Mutating a minibinder against an Oceanospirillaceae lipoprotein signal peptidase

A phenylalanine on a helix, with a tyrosine and a leucine beside it, is the landmark of this site on lipoprotein signal peptidase from unclassified Oceanospirillaceae. The surrounding surface mixes loop backbone with many acidic side chains.

The target: MRKSSEQQLLISRQWVIQIVVGLNLCPFAKPVLKADSLRYAITQETEHAALSEFFLSELEAIQLSDEGEIATTLMIVPNALADFYDYLDFLAHCEQLIKEASLEGEFQLASFHPQYVFAGESSEAIANYTNRSPYPMLHIIREAQMSRVLENHPDPDSIPKRNIQLLQKLGKAELIKKFPPLADY

The starting 67-residue minibinder: MPRRLSYEEIDELVDELVEEYGLDMEDEEDRHAVYQLKRLLKGYPFRRAPAEESYRAAIEFVREYKR

A model of the two together, with the target as the first chain:
């Protein structure tokens, strides 16, 4: 039985709070949650054409909004893109849609997937958990906001290494304690 | 301010590396590596990096992947 949209949203919010913010993996996350300006956009669509239409609708919504209203959007796809390579192809398609809309330089996408694997890494590497989410997700980021956050960060170049080192120190068992659904990825 | 690669220049660089190192875009692992490289170069820290650093990082990424 599929989880309801409400359950999917709750699980996704818990992941953001307990993992992304709780482990300080993303420099945007805490201020955006405090301002209540993270948009969670869940779609139940399964076909790539419908997913593309949903993505374009969400891209338009953030483009037309003020940053104070929608700072960033997390597009959540609970019922499709379960295959990681199918997800990556869809992600690349959405990046091409941004380019065709002349929005490259204004928006970019970050990737999250339950089976995320960095190129050349073992699927068992703890580093993969910096990008493993409970559902396939596309994170629509304002480039100007990202630039501002990173310009004010004391050492932005160290963020990926710091994140990996933290996860290696904690280990998978501790990650599961922080976010129990991670056991079921 | 040092010159940075444009997004178009990044795409061109990656396409050249795909051809030079014989990456097969029909192969899922190679395709994923290419997508990851594009995101690396267009994201941080390399969005802020001088073009020379981005170029060097891209070559190193592909060489290490092929090892």
């Amino acid at each position: 039985m599929r989880k309801s949209s409400e359950q999917q949203l709750l699980i996704s919010r818990q992941w953001v709070i307990q993992i992304v913010v709780g482990l300080n993996l993303c420099p945007f996350a805490k201020p955006v949650l405090k301002a209540d300006s993270l948009r969670y956009a869940i779609t139940q669509e399964t076909e790539h054409a419908a997913l593309s239409e949903f993505f374009l609708s969400e891209l338009e919504a953030i483009q037309l909004s003020d940053e104070g209203e929608i700072a960033t959007t997390l597009m959540i796809v609970p019922n499709a893109l379960a295959d990681f390579y199918d997800y990556l192809d869809f992600l690349a398609h959405c990046e091409q849609l941004i380019k065709e809309a002349s929005l490259e330089g204004e928006f970019q996408l970050a990737s999250f997937h339950p089976q995320y694997v960095f190129a050349g890494e073992s699927s068992e590497a703890i580093a993969n958990y910096t990008n493993r989410s409970p559902y396939p997700m596309l994170h629509i980021i304002r480039e100007a906001q990202m630039s501002r956050v990173l310009e004010n960060h004391p050492d932005p170049d160290s963020i990926p290494k710091r994140n990996i080192q933290l996860l290696q120190k904690l280990g998978k068992a501790e990650l599961i304690k922080k976010f129990p659904p991670l056991a079921d990825y | 301010m040092p010159r940075r690669l444009s997004y178009e220049e990044i795409d061109e660089l990656v396409d050249e590396l795909v051809e030079e190192y014989g990456l097969d875009m029909e192969d899922e692992e190679d395709r994923h590596a290419v997508y990851q490289l594009k995101r690396l170069l267009k994201g941080y820290p390399f969005r802020r990096a001088p073009a020379e650093e981005s170029y060097r990082a891209a070559i190193e990424f592909v060489r290490e992947y092929k090892r």

All structures and binding outcomes here were computed, not measured. Each step mutated the working design, meaning the best binder up to that point.

1. H32N+R47Y. On the binder's second helix, H32 lay against target F84, Y85, L88 and A119 and hydrogen-bonded to the V117 backbone, while R47 formed a salt bridge with target E143. If tested, the pair was predicted to come out ahead of the start, and it became the working design. N32 kept F84, L88 and the backbone bond, and Y47 hydrogen-bonded to E143 and touched target S147. Binder Y65 also reached target A119 and G120. The fit along that loop may have improved, but neither mutation could be credited alone.

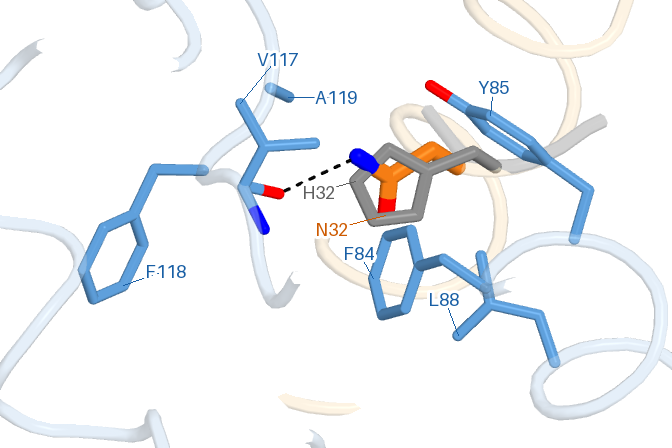
H32N near target F84, Y85, L88 and V117, with the old side chain gray, the new one orange and target residues blue. In every panel, a dashed line is a polar contact in that particular model; the description keeps to bonds found in a majority of the models.

2. N32I+Y35F. N32 held the target's V117 backbone, and Y35 rested on target L88 and L91 while hydrogen-bonding to E95. Introducing both was predicted to lower binding sharply, so they were dropped. The new side chains still made hydrophobic contacts, but both hydrogen bonds vanished and the binder shifted. Those polar groups probably helped hold the helix in register.

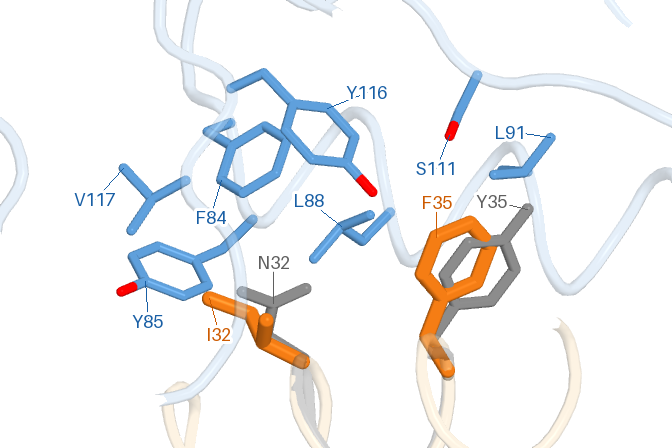
N32I+Y35F beside target F84, Y85, L88, L91 and V117.

3. N32V+Y44F. N32 bonded to target V117, and Y44 met target L150 and P160 and bonded to the backbone of P156 and D157. The target was expected to find this a far looser partner, and it was discarded. V32 touched target F84, Y85 and L88, while F44 moved to Q108, A110 and I141. Neither side chain could hydrogen-bond to backbone, a plausible cause of the loss.

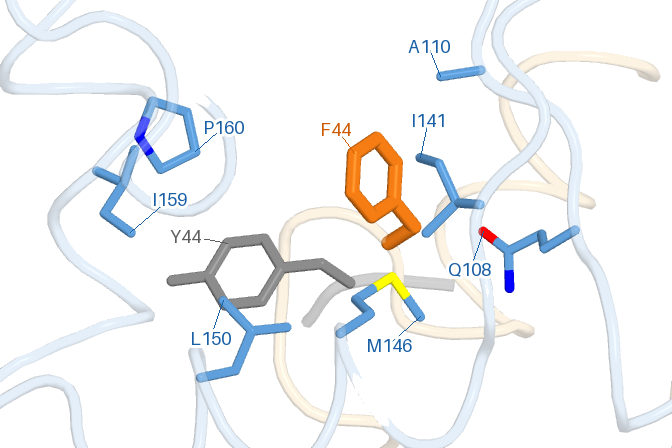
Y44F among target Q108, A110, I141, L150 and P160.

4. F46L. Binder F46 had no consistent contact with the target. In a test, the mutant would be expected to finish far behind the working design, so F46 stayed. No reliable bound arrangement emerged with leucine, and the contacts did not explain why.

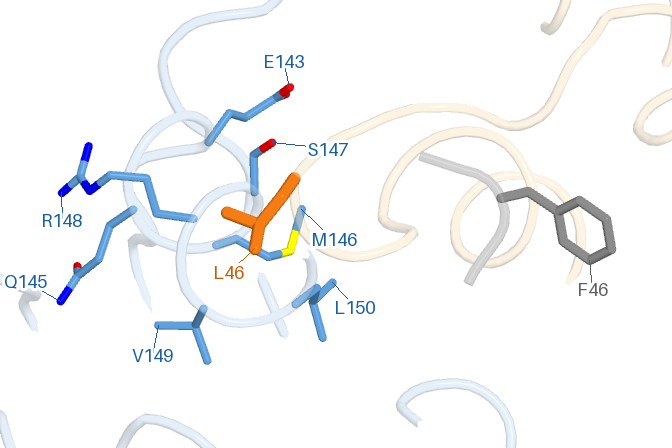
F46L near target E143, M146, S147 and L150, with the variant laid onto the earlier design's pose.

5. F61W. F61, on the binder's third helix, only grazed target A119. Introducing tryptophan lowered predicted binding, and it was not kept. W61 sat more fully against A119, but binder D11 lost its salt bridge to target K99, and binder Q36 its hydrogen bond to target Y116. The larger ring may have gained local contact at the expense of polar contacts elsewhere.

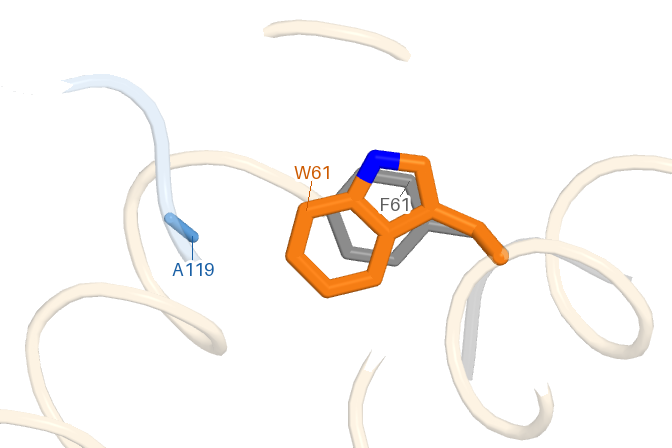
F61W next to target A119.

6. R39K+Y47R. R39 paired with target E95 and bonded to the L109 backbone, while Y47 touched target E143 and S147. The target was predicted to find this a tighter partner, and it became the working design. K39 preserved both interactions, and the restored R47 made a salt bridge to E143 and a hydrogen bond to S147. Extra positive charge likely suited this acidic patch, though the mutations were not separated.

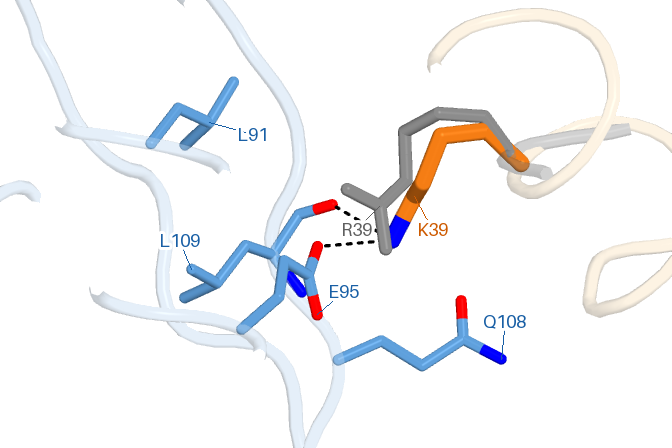
R39K with target L91, E95, Q108 and L109.

7. F46L. In the updated binder, F46 still lacked a lasting target contact. If tested, this mutant was expected to come out level with the working design, which stayed unchanged. L46 found no steady partner either. The contrast with step 4 suggested that the effect depended on the surrounding sequence, or that the earlier prediction was fragile.

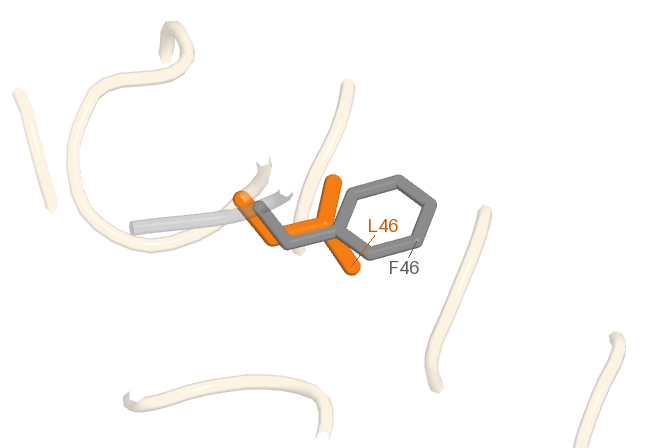
F46L, with no target residue close enough to be drawn.

8. Y7F+Y65I. Y7, on the binder's first helix, leaned on target E104 and G105 and hydrogen-bonded to E143, while Y65 covered target A119 and G120. The pair reduced computed binding and was set aside. F7 kept its packing but lost the hydrogen bond, I65 reached only A119, and binder K42 lost its backbone bond to target Q108. Either the missing hydroxyl at 7 or the shorter reach at 65 could have been responsible.

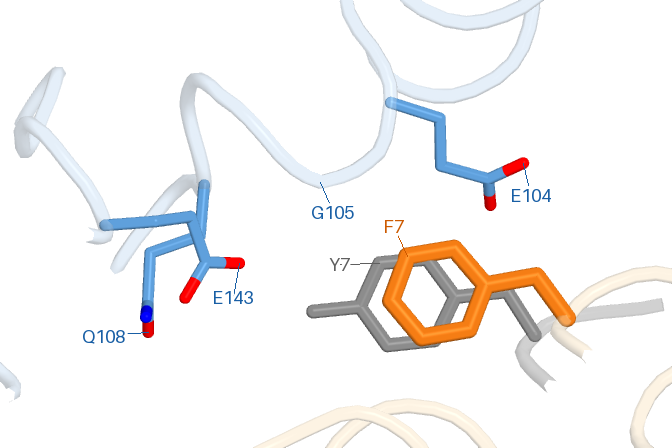
Y7F beside target E104, G105, Q108 and E143.

9. Y35K+R48H. Y35 contacted target L91 and bonded to E95, and R48, in a binder loop, paired with target E151. With these engineered in, the target was expected to find a much looser partner, and neither was kept. The binder could not be placed with confidence, so new contacts were unknown. Losing a ring over leucine or replacing arginine with mostly neutral histidine might each have hurt.

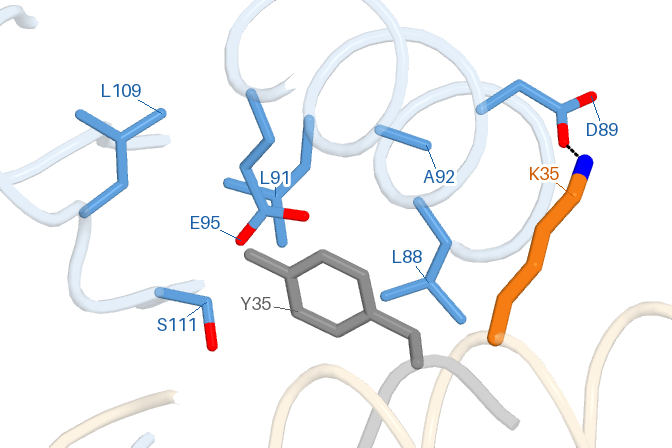
Y35K among target L88, D89, L91 and E95.

10. E28P. E28, early in the binder's second helix, rested against target Y85. The prediction put this mutant level with the working design, and E28 remained. P28 touched Y85 too. Proline is often tolerated near the start of a helix, and this contact apparently did not need a carboxylate.

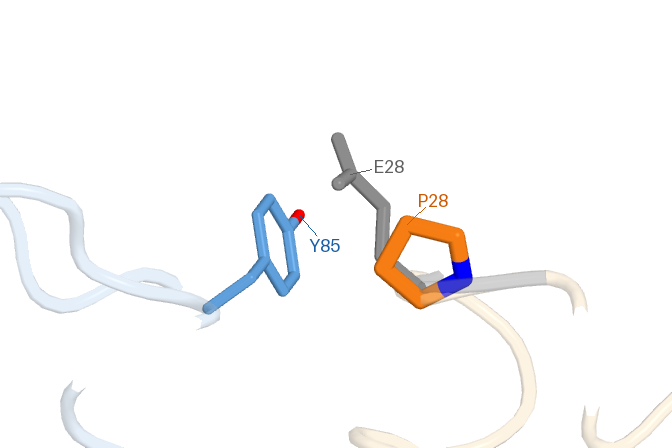
E28P next to target Y85.

11. R47H+Y65E. R47 engaged target E143 and S147, and Y65 lay over target A119 and G120. Introducing both was predicted to cut binding severely, and they were dropped. Without a trustworthy complex, the cause was uncertain, but removing a positive charge and adding a negative one probably suited this acidic surface poorly.

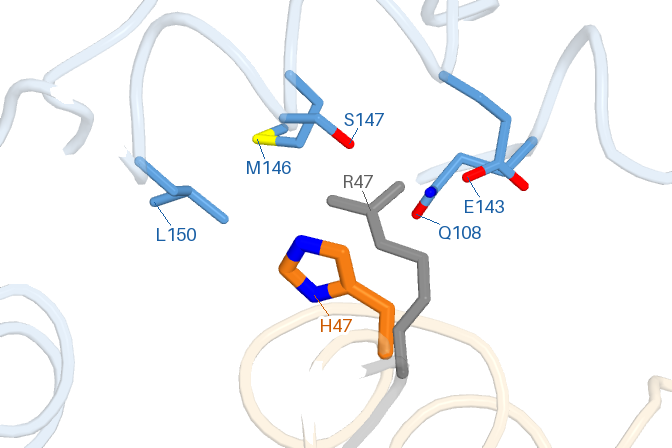
R47H near target E143, M146, S147 and L150.

12. P45R. P45, late in the binder's second helix, just brushed target D157. The target was expected to find the mutant a tighter partner, and it became the working design. R45 formed a salt bridge with target E143, and binder R47 now paired with target D157. Binder Y7 and F46 gained target Q108, and binder K42 paired with target E95, which binder Y35 released. Both the added charge and the removal of proline's backbone constraint may have helped.

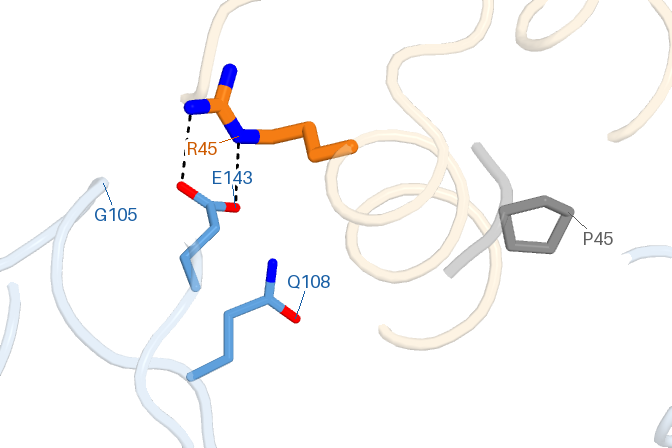
P45R near target G105, Q108 and E143, with the earlier binder laid onto the variant's pose.

13. N32Y+R47E. N32 touched target F84 and L88 and bonded to V117, while R47 paired with target D157. If tested, this variant was predicted to fall far behind the working design, so it was discarded. Y32 made broader contact, including bonds to the target's V117 and A119 backbone, but binder Q36 lost its hold on V117 and F118. E47 faced the like charge of D157. Repulsion, displacement of Q36, or both likely outweighed the added packing.

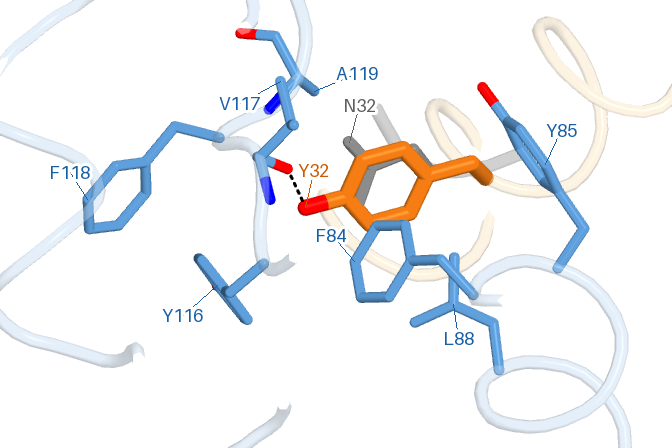
N32Y among target F84, Y85, L88, V117, F118 and A119.

14. E28P+F61W. E28 touched target Y85 and sat near the acidic D83, while F61 skimmed target A119. Introducing the pair left predicted binding about the same, and it was not adopted. P28 kept Y85 without the repulsion and W61 settled against A119, although binder D11 came close to target E104. Small gains and costs may have cancelled.

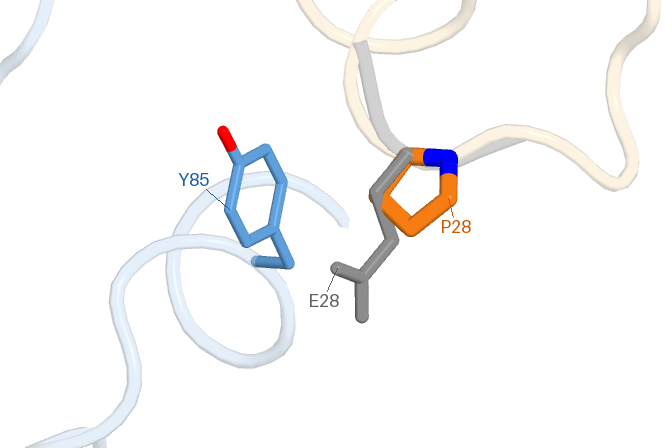
E28P beside target Y85.

15. N32H+Y35M. N32 retained its contacts with target F84, L88 and V117, and Y35 lay across target L88, L91 and S111. The target was predicted to find this a far looser partner, and it was dropped. No dependable binding pose appeared. Histidine had been accommodated in the starting design, so loss of the Y35 ring was a reasonable suspect, though it was never isolated.

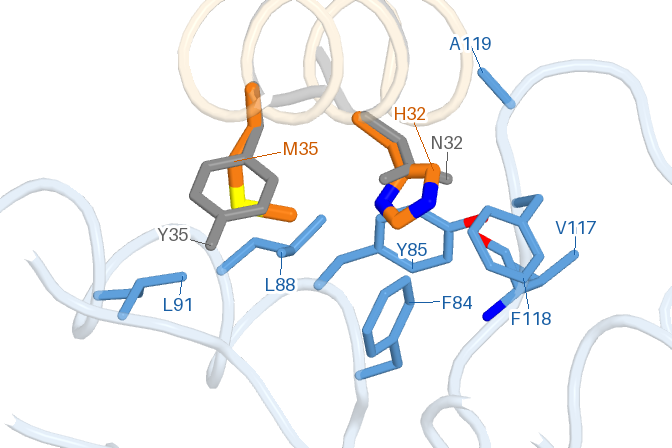
N32H+Y35M near target F84, L88, L91 and V117, with the variant laid onto the earlier design's pose.

The best design came from step 12. It carried H32N+R39K+P45R, with position 47 back to arginine, and was predicted to bind far better than the start.

Its sequence: MPRRLSYEEIDELVDELVEEYGLDMEDEEDRNAVYQLKKLLKGYRFRRAPAEESYRAAIEFVREYKR

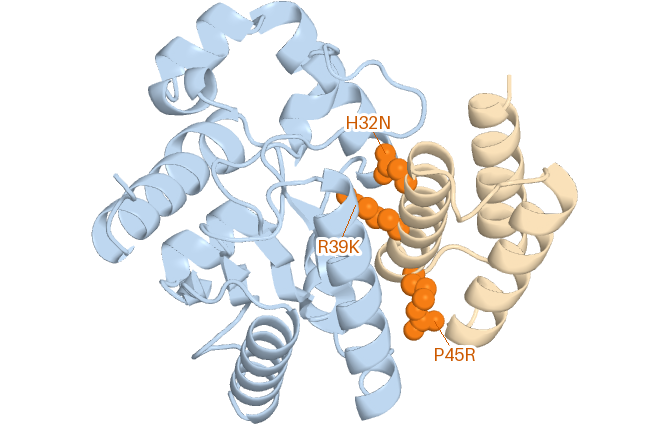
The whole final complex, with the target pale blue, the binder pale orange and side chains that differ from the start as orange spheres.

Overall, the predictions favored positive side chains facing the target's acids: binder R31 at D89, K42 at E95, R45 at E143, R47 at D157 and R48 at E151. Binder D11 supplied the reverse pairing with target K99. Around target F84 and the V117 loop, they favored amides that could both pack and hydrogen-bond to backbone, as binder N32 and Q36 did. Binder aromatics covered much of the rest, with Y35 over the target's leucines, Y7 and F46 by target Q108 and E143, and Y65 on target A119 and G120.

The predictions disfavored variants that stripped hydrogen-bonding groups from binder positions 7, 32, 35 or 44, removed the rings at 35 or 65, or put histidine at 47 or 48 or an acid at 47. Those warnings all came from paired mutations, so the blame on any one position remained tentative. Binder position 28 tolerated proline, and a larger ring at 61 brought no predicted benefit.